User: My target is BolA: MPVLQSQVENKLRERLDPIFLKVEDFSDGCGFKYNIFIVSKQFEGQSLLQRQRLVNEILKEEMNDIHALTQKCVTPEQWEKMVAENPDLAKQDQVQKPSDSTKKCEFHQH
The starting binder is a nanobody: EVQLLESGGGEVQPGGSLRLSCAASGFTLSDYISSWYRQAPGKQREWVSVIFRSGSTYYAESVKGRFTISRDNAKNTLYLQMSSLRAEDTAVYYCTSIRLGRYTGLIEGYYWGQGTLVTVKP
How does it sit?

Advisor: Numbering each chain sequentially, the binder's I33, V50, F52 and Y58 lie along BolA's helix from E77 to A84, while framework Y37 hydrogen-bonds to the backbone of target A84 and E85. The CDR3 loop covers target F20, V83, P87 and A90. All structures and binding outcomes here are computed, not measured.

User: Binder I33 touches target E80, and binder F52 touches target E77, E80 and K81. Should I expect I to R at position 33 and F to L at position 52 to leave binding intact, or change it?

Advisor: Change it for the worse, by prediction. No reliable pose emerges. Arginine's length may outweigh its attraction to target E80, but this design cannot separate the mutations.

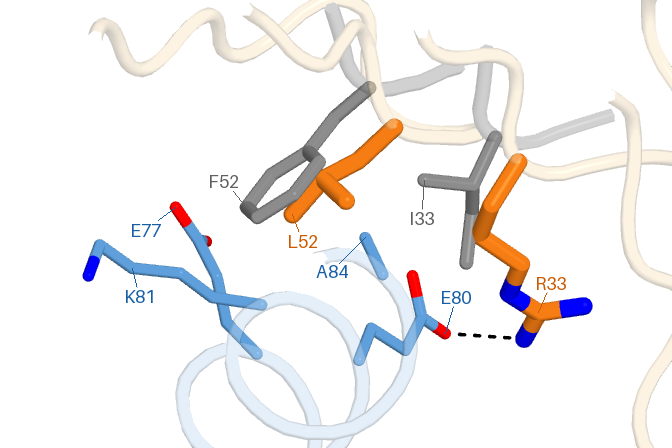
I to R at position 33 and F to L at position 52 appear by target E77, E80 and K81, with old side chains gray, new ones orange and target residues blue. In every panel, a dashed line is a polar contact in that particular model; some don't hold up in repeat predictions, and the text doesn't count them.

User: Binder L106 contacts target F20, A90 and Q92; binder Y110 contacts target P87 and K91. How do L to D at position 106 and Y to F at position 110 affect recognition?

Advisor: Predicted recognition suffers greatly, and the binder's placement becomes uncertain. Burying aspartate against a largely nonpolar patch is plausibly costly.

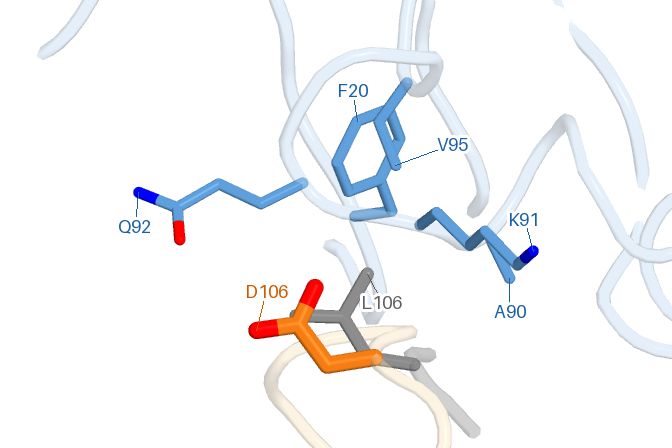
L to D at position 106 is shown with target F20, A90 and Q92.

User: How would binding shift with F to L at position 52 and Y to F at position 110, replacing the rings against BolA's helix and P87?

Advisor: It is predicted to strengthen greatly, making this the current lead. L52 keeps target E77 and E80, F110 keeps target P87, and binder S54 and S56 gain hydrogen bonds to target E77. The smaller leucine may let CDR2 settle closer, though either mutation could contribute.

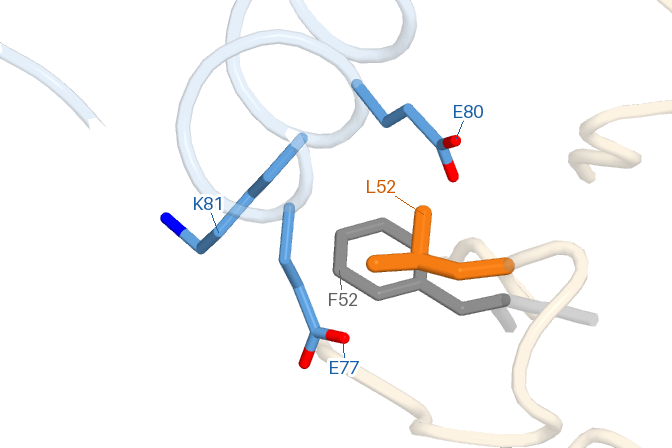
F to L at position 52 is shown with target E77, E80 and K81.

User: Binder R102 grazes target I19, and binder F110 rests on target P87. Is complex formation favoured or disfavoured by R to Y at position 102 and F to E at position 110?

Advisor: Neither, in the prediction, so the current lead stays. Y102 still grazes target I19, while E110 forms a salt bridge with target K91, perhaps offsetting the lost ring packing.

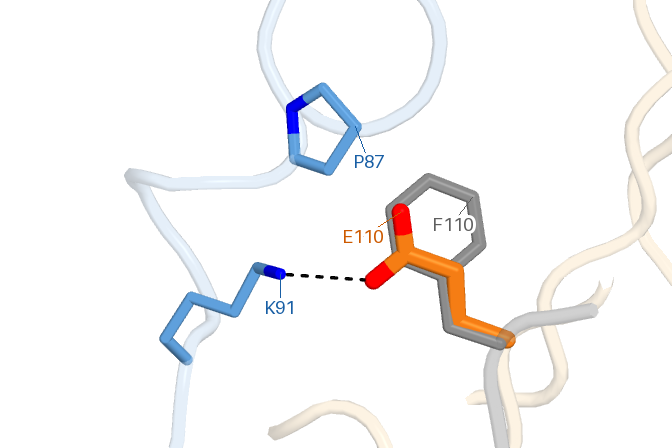
F to E at position 110 appears beside target P87 and K91.

User: Binder L52 meets target E77 and E80; binder I98 meets target V83 and P87. Would L to Y at position 52 and I to W at position 98 leave binding intact?

Advisor: No, predicted binding is much worse, with no dependable pose. Both side chains grow and may overfill the interface.

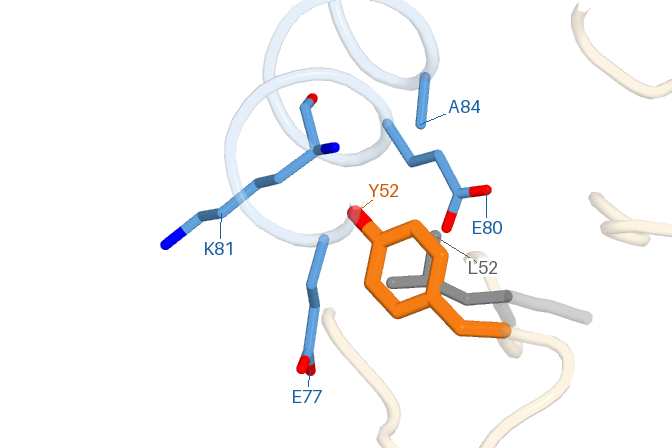
L to Y at position 52 appears beside target E77, E80 and K81.

User: At those same contacts, what do L to H at position 52 and I to G at position 98 do to recognition?

Advisor: Modelled recognition suffers badly, leaving the pose unresolved. Glycine removes a hydrophobic side chain and histidine adds polarity, so lost packing is a reasonable guess.

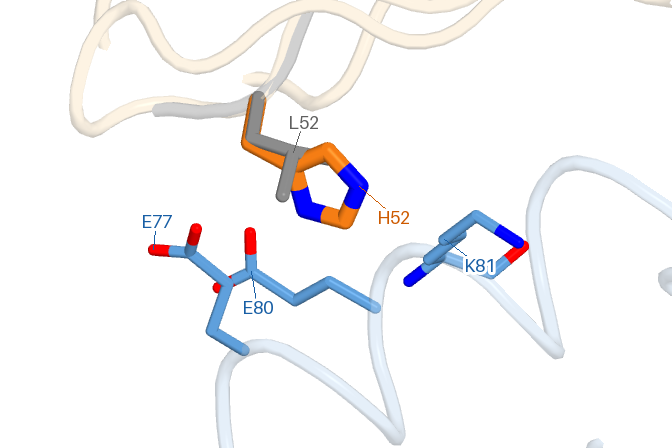
L to H at position 52 is overlaid on the earlier pose, by target E77, E80 and K81.

User: Binder G105 hydrogen-bonds through its backbone to target I19 and W79, and binder F110 sits on target P87. How would binding shift with G to E at position 105 and F to I at position 110?

Advisor: It is expected to weaken sharply. I110 still meets target P87, but E105 loses both bonds and merely brushes target F20. Binder I107 also loses its backbone bond to target A90. A side chain at 105 probably displaces the loop.

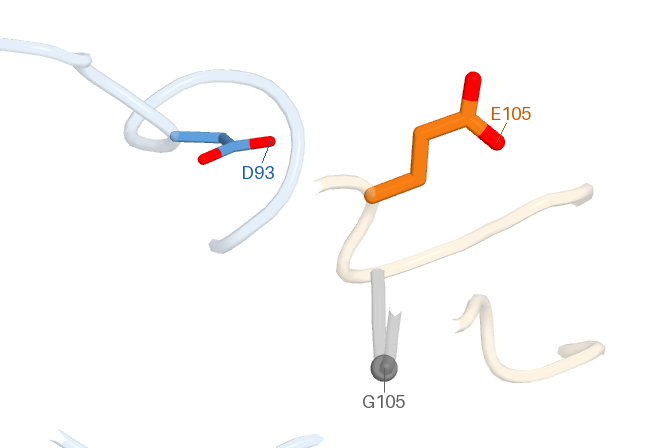
G to E at position 105 appears near target D93, with the old binder overlaid on the new pose.

User: Binder S54 hydrogen-bonds to target E77; binder L100 skims target W79, E80, V83 and A90. Do S to R at position 54 and L to D at position 100 favour or disfavour the complex?

Advisor: It is strongly disfavoured in the prediction, without a trustworthy pose. Serine's short hydrogen bond may be lost, and aspartate may be repelled by target E80.

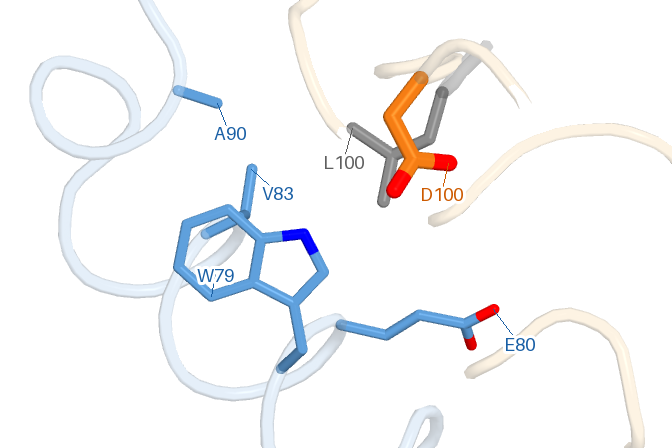
L to D at position 100 is drawn with target W79, E80, V83 and A90.

User: Binder Y58 hydrogen-bonds to target E77 and leans on target K81. Should Y to R at position 58, again with L to D at position 100, change binding?

Advisor: Yes, predicted binding is far worse, and placement is again uncertain. The shared aspartate is a suspect, although arginine near target K81 could add repulsion.

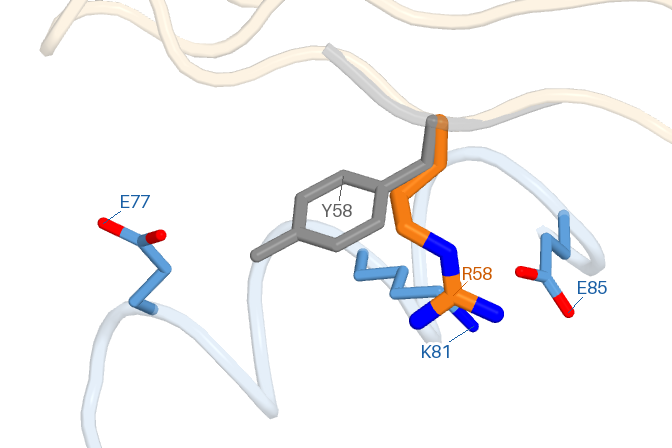
Y to R at position 58 is overlaid on the earlier pose, by target E77, K81 and E85.

User: Binder R53 forms a salt bridge with target E80, and binder L106 covers target F20 and A90. How do R to K at position 53 and L to I at position 106 affect recognition?

Advisor: Predicted recognition looks essentially the same, and neither mutation is kept. K53 preserves the bridge and I106 contacts target F20, A90 and Q92, so conserving charge and hydrophobicity seems sufficient.

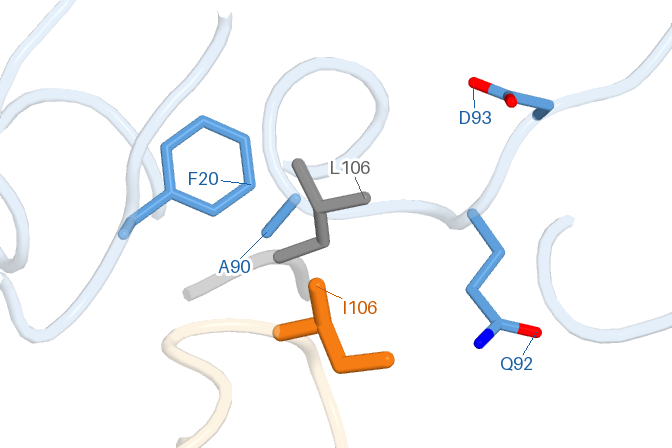
L to I at position 106 is drawn with target F20, A90 and Q92.

User: Binder T104 brushes target I19 and F20. How would binding shift with T to S at position 104, plus L to P at position 106 over target F20 and A90?

Advisor: It is predicted to weaken. S104 gains contacts with target I19 and W79, but P106 leaves target F20 and scarcely reaches A90. Binder S54 and S56 also lose their bonds to target E77. Proline may be too short and rigid here.

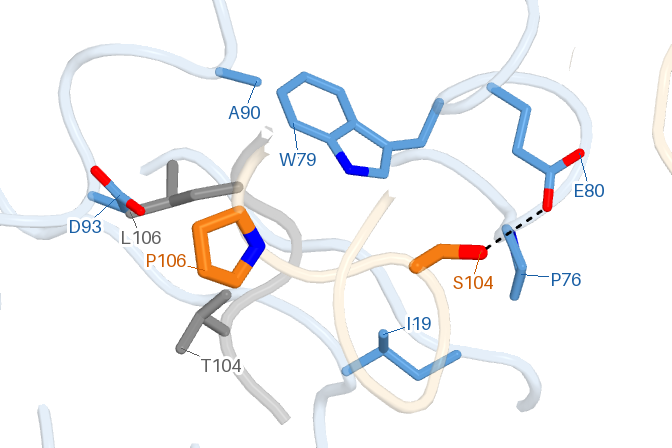
T to S at position 104 and L to P at position 106 appear by target I19, W79 and A90, with the old binder overlaid on the new pose.

User: Binder I33 and F110 touch target E80 and P87, respectively. Is the complex favoured or disfavoured by I to R at position 33 and F to L at position 110?

Advisor: Heavily disfavoured, by prediction. Both designs carrying R33 lack a credible pose, suggesting that arginine fits poorly there.

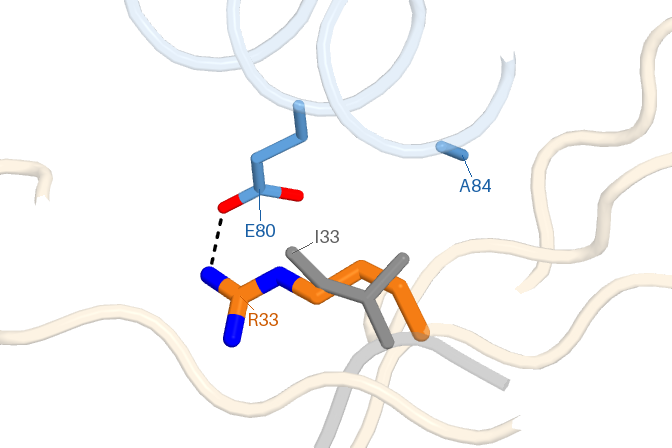
I to R at position 33 is shown with target E80 and A84.

User: Binder L100 lightly contacts BolA's helix, and binder L106 meets target F20 and A90. Would L to G at position 100 and L to I at position 106 preserve binding or change it?

Advisor: Modelled binding becomes much worse, with no settled pose. Since I106 is tolerated in an earlier design, glycine is the likelier cause. L100 may support the loop's shape, as its light contacts hardly explain the loss.

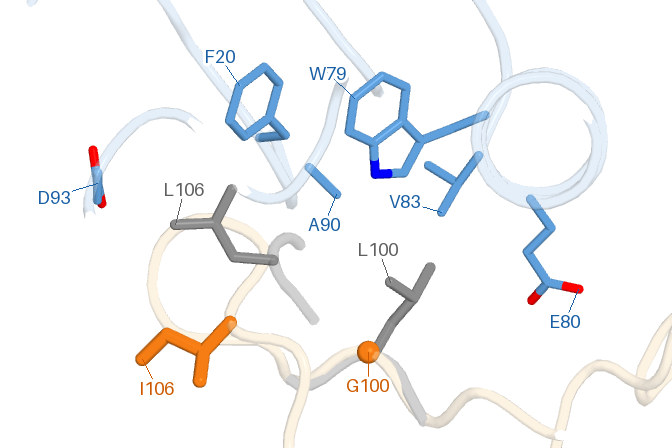
L to G at position 100 and L to I at position 106 are overlaid on the earlier pose, by target F20, W79 and V83.

User: Binder S35 just reaches target A84, and binder R53 pairs with target E80. What happens to recognition with S to F at position 35 and R to T at position 53?

Advisor: Predicted recognition suffers. F35 presses on target A84, whose backbone bond to binder Y37 disappears. T53 hydrogen-bonds to target E80 but cannot form the salt bridge. Crowding or lost charge could be responsible.

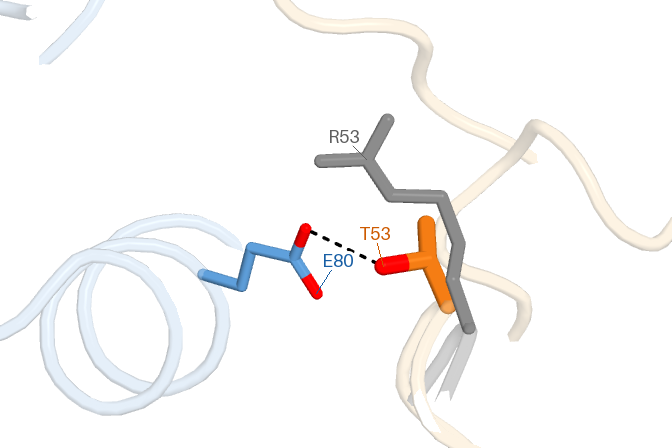
R to T at position 53 appears beside target E80.

User: Binder G105 bonds to target I19 and W79; binder I107 covers target V83, P87 and A90. How would binding shift with G to D at position 105 and I to M at position 107?

Advisor: It is expected to weaken. M107 keeps the backbone bond to target A90 but trades target V83 for K91. D105 loses glycine's bonds and takes over target F20 from binder L106, again suggesting a displaced loop.

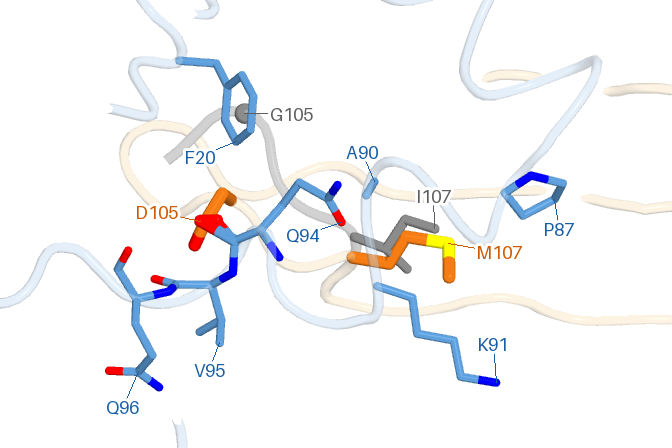
G to D at position 105 and I to M at position 107 appear with target F20, P87, A90 and K91.

User: Returning to the contacts with target E80 and P87, do I to A at position 33 and F to L at position 110 favour or disfavour the complex?

Advisor: It is favoured in the prediction, and this becomes the current lead. A33 still touches target E80, while L110 only grazes target P87 and K91. Binder L52 and R53 gain packing on target K81 and E80, respectively, and binder Y37 bonds to target E85. Alanine may make room for the helix, though its effect is not isolated.

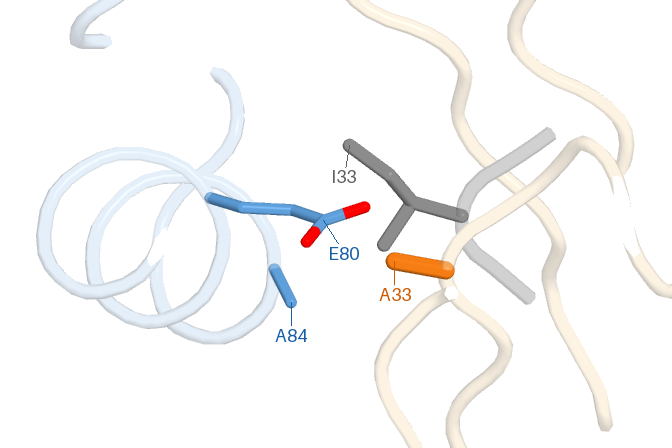
I to A at position 33 is shown with target E80 and A84.

User: Binder Y58 now rests on target K81, and binder G105 bonds to target W79. Should Y to F at position 58 and G to S at position 105 leave binding intact?

Advisor: No, predicted binding worsens. F58 retains target K81, but S105 makes no lasting contact, and binder I107 loses target V83 and K91. Even serine may be too large at 105.

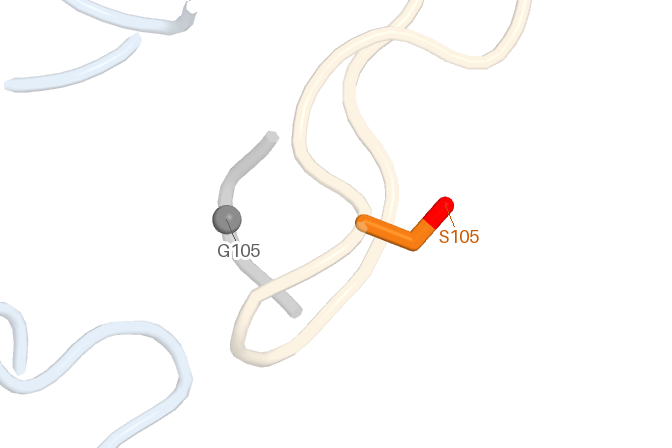
G to S at position 105 is shown with the old binder overlaid on the new pose.

User: Binder I107 spans target V83, P87, A90 and K91. How is recognition affected by I to F at position 107, plus G to Y at position 105, the partner of target W79?

Advisor: Computed recognition suffers severely. F107 keeps the packing but loses the backbone bond to target A90. Y105 leaves target W79 for F20, and binder L106 loses target F20 and A90. The rings probably push the loop out of place.

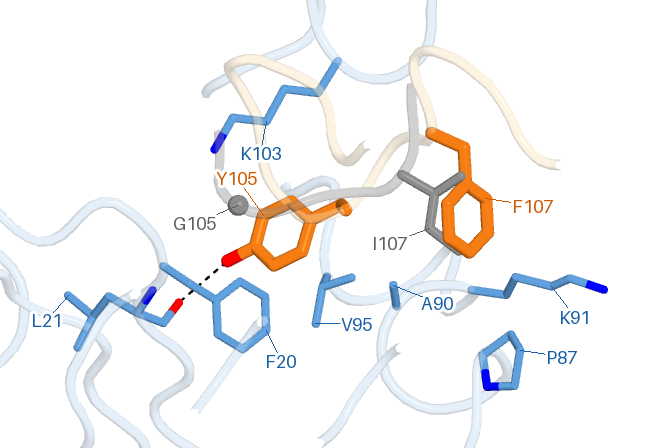
G to Y at position 105 and I to F at position 107 appear with target F20, P87, A90 and K91.

User: Which design is best overall, and what does BolA want?

Advisor: The best is the current lead: EVQLLESGGGEVQPGGSLRLSCAASGFTLSDYASSWYRQAPGKQREWVSVILRSGSTYYAESVKGRFTISRDNAKNTLYLQMSSLRAEDTAVYYCTSIRLGRYTGLIEGLYWGQGTLVTVKP

It carries I to A at position 33, F to L at position 52 and Y to L at position 110. Its predicted binding is far better than the start's, with moderate confidence in the interface.

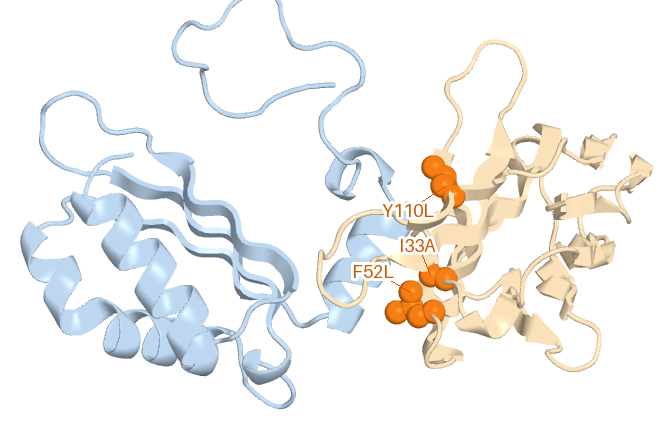
The final complex shows BolA in pale blue, the binder in pale orange and mutated side chains as orange spheres.

Mutations come in pairs, so individual preferences are inferred. Against BolA's helix, the predictions favour compact binder residues, A33 and L52, with a positive charge at 53 for target E80, serines at 54 and 56 for target E77, and binder Y37 bonding to the helix backbone. In CDR3, they favour glycine at 105 and aliphatic side chains at 98, 100, 106 and 107, covering target F20, V83, P87 and A90. Binder position 110 is more permissive. They argue against arginine at 33, added bulk at 52 and 98 together, aspartate or glycine at 100, aspartate or proline at 106, and every replacement tried for G105.